Nanobody substitutions against a YacC family pilotin-like protein

The target is a YacC family pilotin-like protein from Enterobacterales.

Target sequence: MKKFLQLMCLSTLLTWSASSLALTESEAEDMADLTAVFVFLKNDCGYQNLPNGQIRRALVFFAQQNQWDLSNYETYNMKALGEDSYRDLSGIAIPTAKKCKALARDSLSLLAYVK

Starting nanobody (the binder), numbered sequentially along the chain: EVQLLESGGGLVQPGGSLRLSCAASGRDSFNFATGWFRQAPGKGREFVATINLISGRTYYGDSVKGRFTISRDNSKNTAYLQMNSLRAEDTAVYYCAAARMPIGGGGAPEFYDYWGQGTQVTVSS

Computed backbone of the complex, before any changes:
Amino acid sequence: MKKFLQLMCLSTLLTWSASSLALTESEAEDMADLTAVFVFLKNDCGYQNLPNGQIRRALVFFAQQNQWDLSNYETYNMKALGEDSYRDLSGIAIPTAKKCKALARDSLSLLAYVK
Amino acid sequence: EVQLLESGGGLVQPGGSLRLSCAASGRDSFNFATGWFRQAPGKGREFVATINLISGRTYYGDSVKGRFTISRDNSKNTAYLQMNSLRAEDTAVYYCAAARMPIGGGGAPEFYDYWGQGTQVTVSS
């Protein structure tokens, strides 16, 4: 009886490899990238008055719309990922004004879906 | 109003190489990601590769890992797909695509906002 139950549990572990039930590394990296875009807009593009609470809700809304499972979000070092993404964005050899215009066009509209 | 134009397709023998280019033009052509998809006759559109403009991270479809390399030249607003060790099953129309928002590793075509017209790659002996 107990060995049969262990075999059934082992069978369910084999199906677990489908692993669409938690935030993947690439999804976590994309969340960090989007966070870094908003930080860049606030720090480098003149949008310093964007409310941090609204930005956080927009990030959650974006993940939910893509059906990303945030249950393991805290297992990632999102601060370090976000700082890496911000540094990389700042270092791209494109004029800051051009970055600001394109990123504001595409990312600020996400705030309209949340309060 | 981003316009994408692919180039570099053609006929190549198995084991050969090609380099595809995707030139972005139009107002505000800086995007979050640029990717490549392909469609063989009678099949759905398959994810090939994507490059994240923000972080420089790259992602590849399983069928092309180790053979294809995506890159970007920001000064030319152009993405490249270097295709090495080509096989007959790589024969397809290759489309470049651009996304204005993060898309979780680039695999789902419905999340790309702009598409090129496609360039034919034919691998035949």

All structures and binding effects described here are computed predictions, and none has been measured.

1. Changing Gly105 to Tyr in the binder's CDR3 loop gives a poorer predicted binder than the starting design. Neither version settles into a reliable position on the target, so contacts cannot explain the difference. The starting design remains the running best.

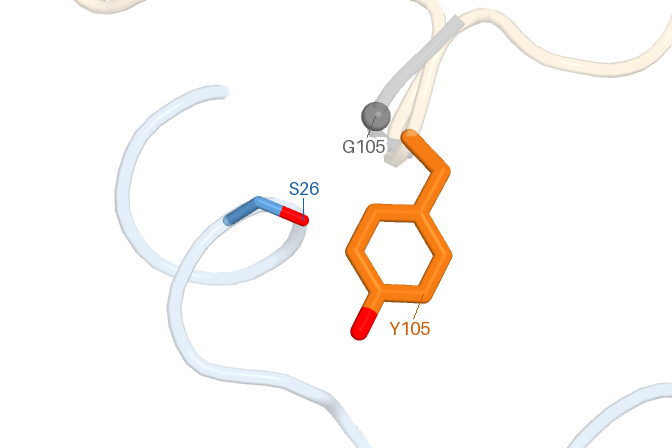
Gly105 to Tyr near target Ser26, with the old binder overlaid on the new pose, the old side chain gray, the new one orange and target residues blue. These views use one predicted model apiece and draw its polar contacts as dashes; the text follows the consensus of the predictions, so the two can differ.

2. With Pro102 to Lys, also in CDR3, the modelled interaction gets weaker. A rigid ring gives way to a flexible, charged chain, but the binder's placement is still too uncertain to show why this matters.

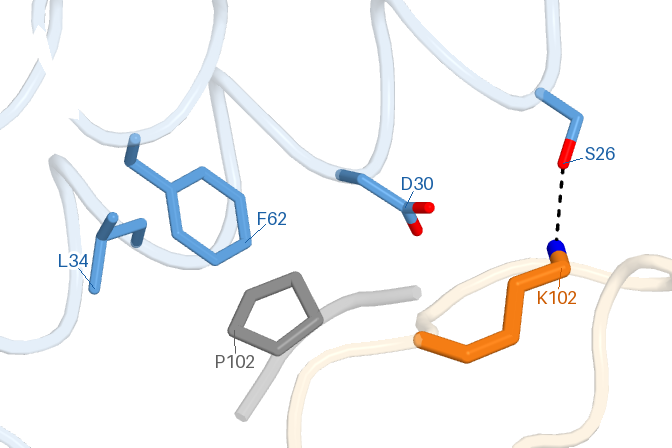
Pro102 to Lys, with target Ser26, Asp30, Leu34 and Phe62.

3. Met101 to Asn in CDR3 is expected to reduce affinity. The new side chain is shorter and more polar, though again there is no dependable pose from which to read a cause.

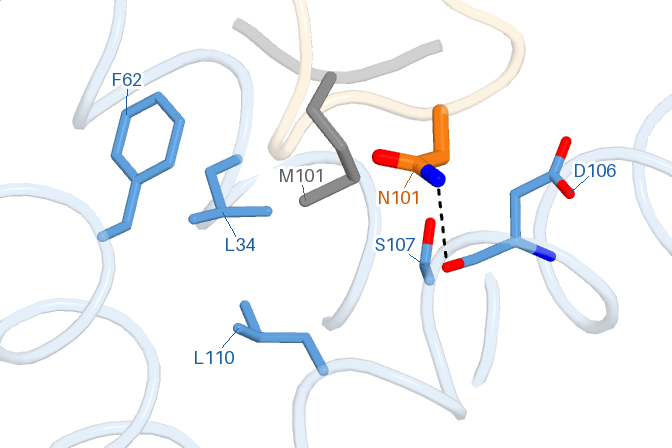
Met101 to Asn, with target Leu34, Phe62, Asp106 and Leu110.

4. After Gly106 to Tyr in CDR3, the nanobody is less likely to bind, by the model. Its position remains unresolved and the loss unexplained, so the starting design still stands.

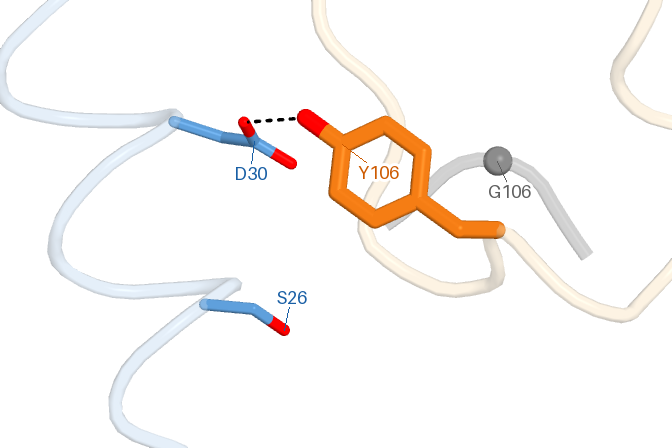
Gly106 to Tyr, with target Ser26 and Asp30.

5. Asn52 to Arg, in CDR2, is predicted to stabilize the complex. A well-defined pose now appears, in which Arg52 forms a salt bridge with target Asp30 and lies against target Ser26, hydrogen bonding to its backbone. This target helix also carries Glu29 and Asp33, so a positive side chain plausibly anchors the loop better than a short, neutral amide. This variant becomes the running best.

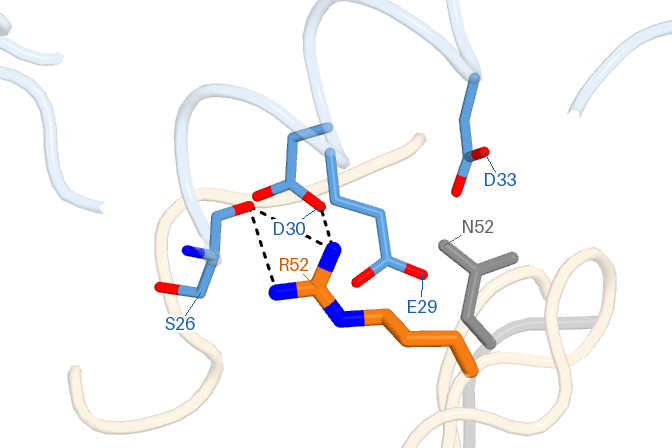
Asn52 to Arg, with target Ser26, Glu29, Asp30 and Asp33.

6. Replacing Ile54 with Gly in CDR2 makes a far poorer predicted binder. The isoleucine nestles among target Asp33, Ser85, Asp88 and Leu89, and without it the binder can no longer be placed with confidence. Its branched hydrocarbon probably fills a space between the target's helices that glycine leaves empty.

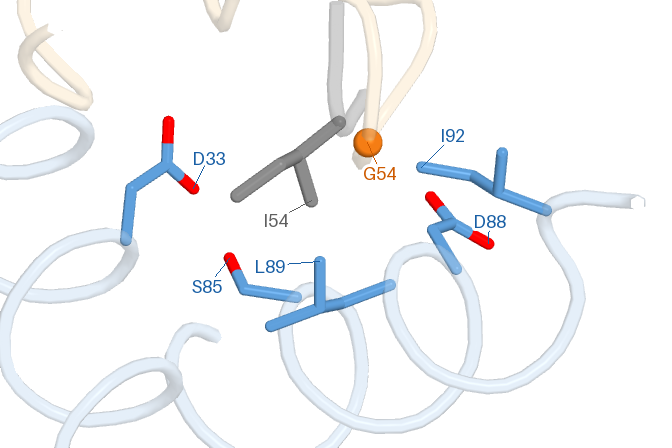
Ile54 to Gly, with target Asp33, Ser85, Asp88 and Leu89.

7. When Arg52 is changed to Lys, the modelled interaction gets stronger. Lysine keeps the salt bridge with target Asp30 and hydrogen bonds to target Ser26 through the side chain instead of the backbone. Binder Met101 gains contact with target Leu34 and Phe62, although a few contacts elsewhere lapse and binder Arg27 comes near the similarly charged target Lys101. The slimmer lysine may supply the same charge while letting CDR3 sit better. Lys52 is carried into the running best.

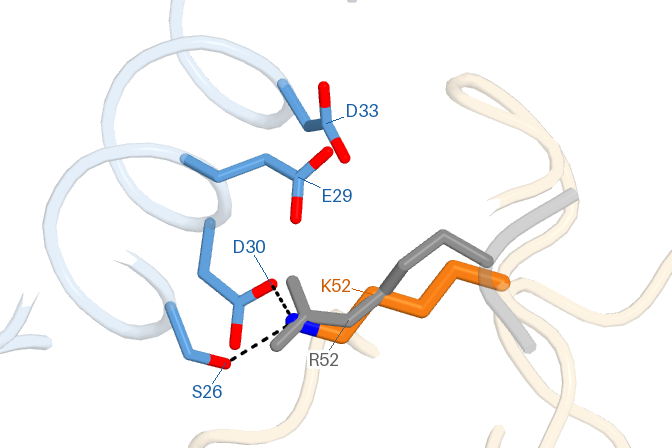
Arg52 to Lys, with target Ser26, Glu29, Asp30 and Asp33.

8. Leu53 to Trp in CDR2 leaves predicted affinity about the same. Leucine touches target Ile92, and tryptophan reaches Leu89 as well. The extra hydrophobic contact brings no evident benefit, and the running best keeps leucine.

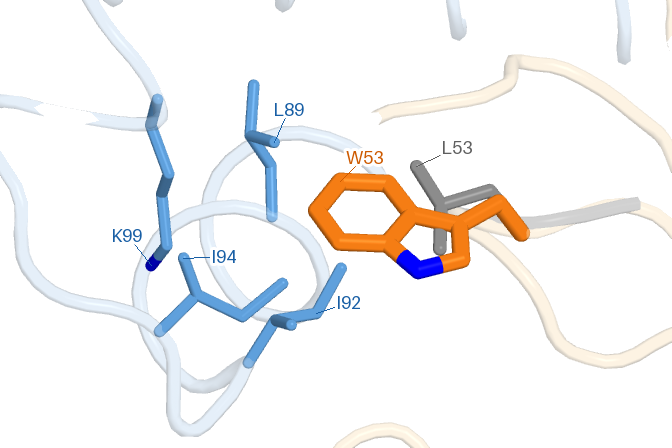
Leu53 to Trp, with target Leu89, Ile92 and Ile94.

9. With Gly104 to Asn in CDR3, the nanobody is about as likely to bind, by the model. The backbone at this position keeps its hydrogen bond to target Asp30 but loses that to Ser26, and the pose shifts. Binder Lys52 gives up its hydrogen bond to target Ser26 and gains a salt bridge with Asp33. These and other exchanges seem to cancel, and Gly104 stays.

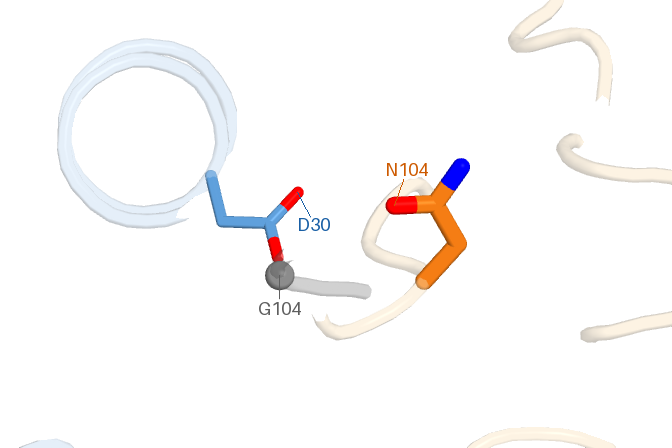
Gly104 to Asn near target Asp30, with the old binder overlaid on the new pose.

10. Asp28 to Gln, in CDR1, has little effect on the modelled interaction. Glutamine still rests against target Lys101 and Ala102, but the aspartate's salt bridges with Lys101 and Arg105 disappear, along with a backbone hydrogen bond to Arg105. Either those charge pairs contribute little, or their loss is offset as binder Arg27 moves clear of target Lys101. The running best is unchanged.

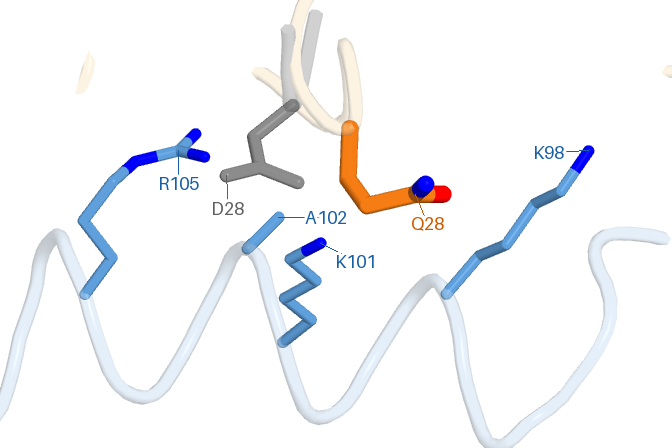
Asp28 to Gln, with target Lys101, Ala102 and Arg105.

11. Ile103 to Arg in CDR3 is expected to enhance affinity greatly. Isoleucine engages the target only through a backbone hydrogen bond to Asp30, whereas arginine lies against target Phe62 and Trp68 and hydrogen bonds to Asn66. Its long chain and flat, charged tip suit aromatic rings with a polar neighbor, which probably explains much of the gain. Among the accompanying adjustments, binder Phe30 meets target Leu89 and binder Ile54 regains target Asp88. The design with Lys52 and Arg103 becomes the running best.

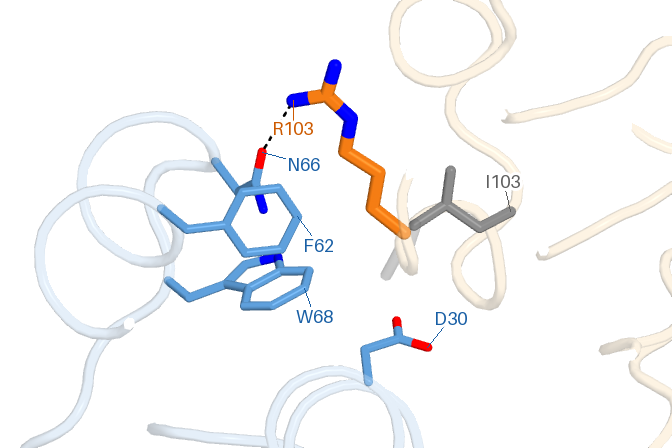
Ile103 to Arg, with target Asp30, Phe62, Asn66 and Trp68.

12. Changing Met101 to Arg is predicted to destabilize the complex. Like methionine, arginine contacts target Phe62 and Leu110, and it adds hydrogen bonds to target Ser109 and the backbone of Asp106. Neighboring binder Pro102, however, loses touch with target Phe62. Since asparagine also fared worse here, this largely hydrophobic patch seems to prefer a nonpolar side chain, even when a polar one finds partners.

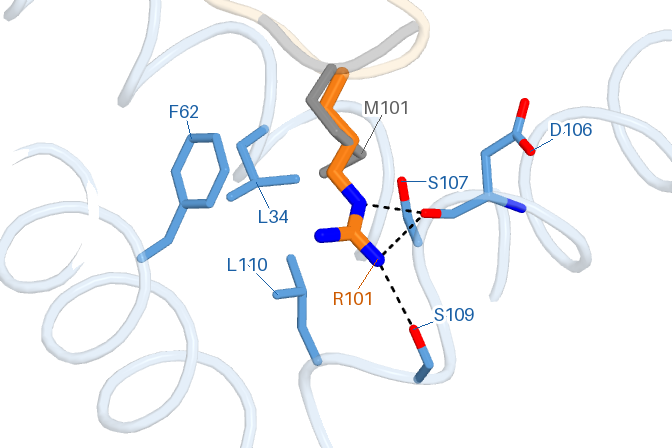
Met101 to Arg, with target Phe62, Asp106, Ser109 and Leu110.

13. Gly105 to Lys makes the modelled interaction much weaker. Glycine only grazes target Ser26 and Asp30, and lysine merely brushes Ser26. The larger changes lie nearby: the CDR3 backbone gains hydrogen bonds to target Asp30, while binder Lys52 loses its hydrogen bonds to target Ser26 and a salt bridge it makes with Glu29 in the running best. With tyrosine also unfavorable, a large side chain here may disturb the loop and its neighbors.

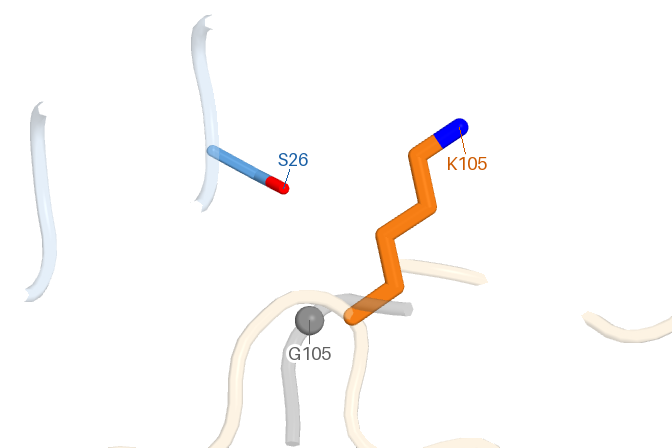
Gly105 to Lys, with target Ser26.

14. Arg57 to His in CDR2 yields an about equally good predicted binder. Both residues lie against target Glu29, with histidine offering a hydrogen bond in place of arginine's salt bridge. A full positive charge appears dispensable here, but the running best retains arginine.

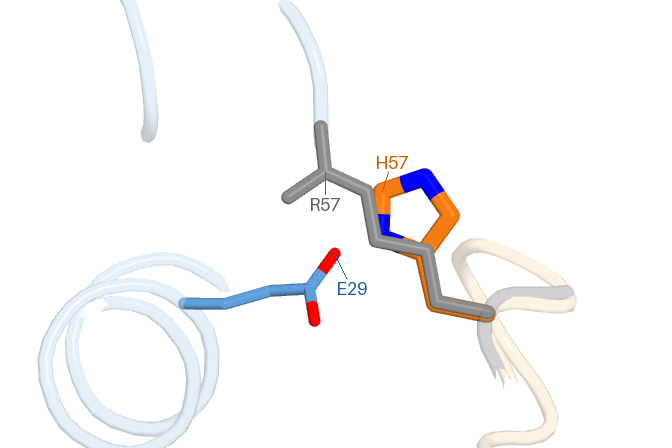
Arg57 to His, with target Glu29.

15. With Ile54 to His, the nanobody is far less likely to bind, by the model. Histidine keeps contact with target Asp88 and reaches Ile92, but loses Asp33, Ser85 and Leu89. Binder Arg100 also comes close to target Arg105, a like charge. Taken with the glycine result, this suggests that the site needs a compact aliphatic shape that a flat, polar ring cannot supply.

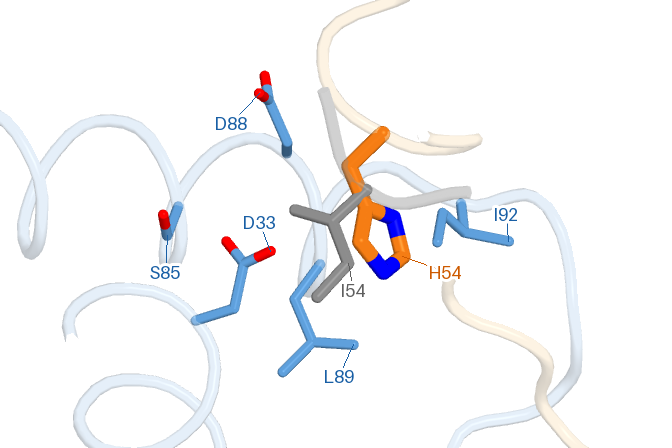
Ile54 to His, with target Asp33, Ser85, Asp88, Leu89 and Ile92.

16. Pro102 to Ser is expected to reduce affinity sharply. Proline fits against target Asp30, Asp33, Leu34 and Phe62, whereas serine only hydrogen bonds to Asp30. Binder Lys52 again loses its bonds to target Ser26 and Glu29. The ring probably both fills this site and stiffens CDR3, consistent with the earlier setback with lysine.

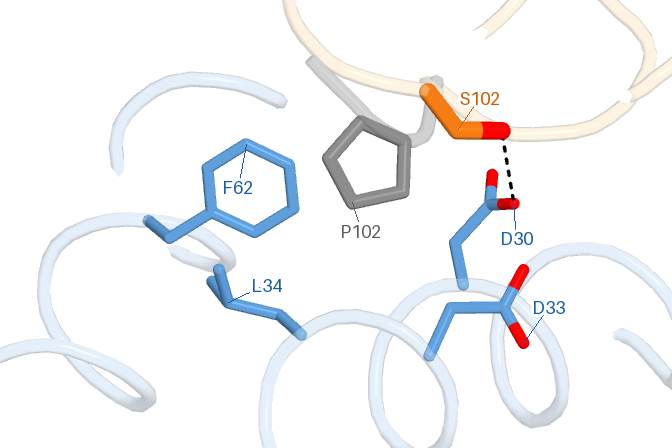
Pro102 to Ser, with target Asp30, Asp33, Leu34 and Phe62.

17. Changing Arg103 to Ser gives a much poorer predicted binder. The contacts with target Phe62, Trp68 and Asn66 vanish, leaving a backbone hydrogen bond to Asp30, as with the original isoleucine. Binder Met101 also loses target Leu110. Both shorter residues miss the aromatic patch, which supports the inference that arginine's reach matters.

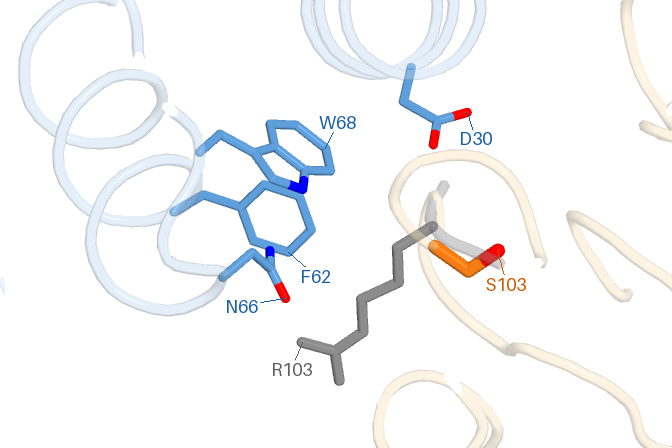
Arg103 to Ser, with target Asp30, Phe62, Asn66 and Trp68.

18. Ser55 to Arg in CDR2 is predicted to leave the stability of the complex about the same. Serine hydrogen bonds to target Glu29, while arginine forms a salt bridge with Asp33 and hydrogen bonds involving Leu81, Ser85 and Asp88. Meanwhile, binder Lys52 and Tyr59 lose their bonds to target Glu29, and binder Pro102 parts from target Phe62. The new contacts apparently only compensate for the old, and Ser55 stays.

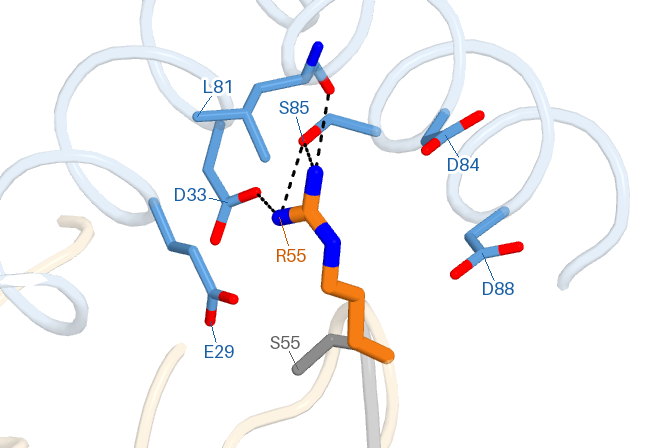
Ser55 to Arg, with target Glu29, Asp33, Leu81, Ser85 and Asp88.

19. Leu53 to Trp, now in the design carrying Arg103, makes the modelled interaction weaker. Tryptophan keeps target Ile92 and adds Ile94, but binder Phe30 loses target Leu89, binder Arg57 loses its salt bridge with target Glu29, and binder Arg100 approaches target Arg105. The same substitution was neutral in trial 8, so the cost of its bulk seems to depend on how the surrounding residues sit.

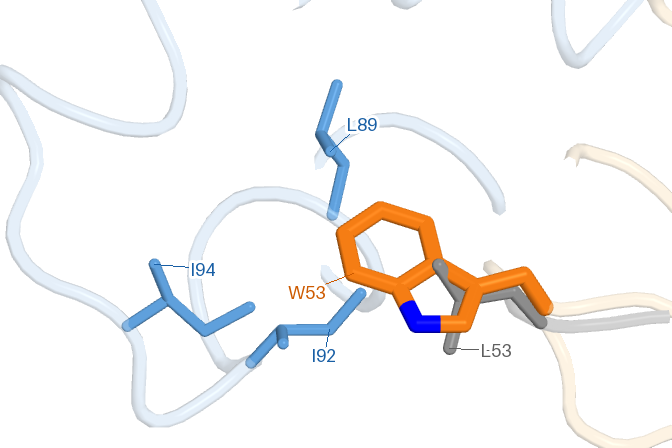
Leu53 to Trp, with target Leu89, Ile92 and Ile94.

The best design overall is that of trial 11, which differs from the start by Asn52 to Lys and Ile103 to Arg. It is a far better predicted binder than the starting nanobody, and its interface is modelled with confidence.

Final sequence: EVQLLESGGGLVQPGGSLRLSCAASGRDSFNFATGWFRQAPGKGREFVATIKLISGRTYYGDSVKGRFTISRDNSKNTAYLQMNSLRAEDTAVYYCAAARMPRGGGGAPEFYDYWGQGTQVTVSS

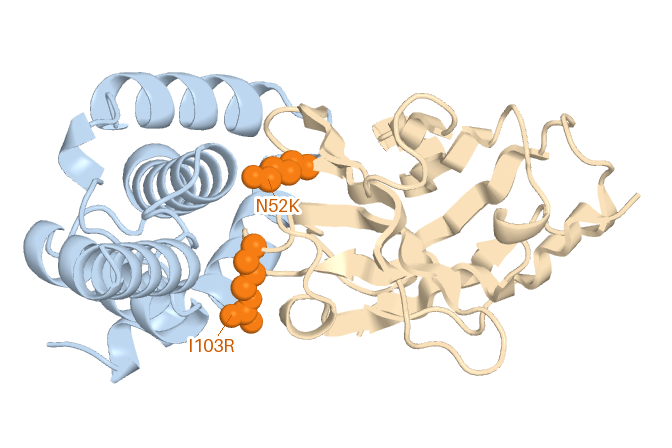
The final complex, with the target pale blue, the binder pale orange and the side chains that differ from the start as orange spheres.

Against this target, the predictions favor a positive side chain at binder position 52, lysine over arginine, facing target Ser26, Glu29 and Asp30. They also favor arginine at binder position 103, long enough to reach target Phe62, Trp68 and Asn66. Close nonpolar fits support these anchors: binder Ile54 between target Asp33 and Leu89, binder Pro102 against target Leu34 and Phe62, and binder Met101 against target Phe62 and Leu110. Binder Phe30 and Phe32 add hydrophobic contact around target Leu103, though neither was varied.

Binder positions 28, 55, 57 and 104 each tolerate the one substitution tried, without a predicted gain. The predictions argue against large side chains at binder positions 105 and 106, tryptophan at 53 once Arg103 is present, polar replacements at 54, 101 and 102, and shortening the side chain at 54 or 103. Although much of the target surface is acidic, added positive charge is favored only at particular positions, and new hydrogen bonds or salt bridges bring no predicted benefit when they displace established contacts.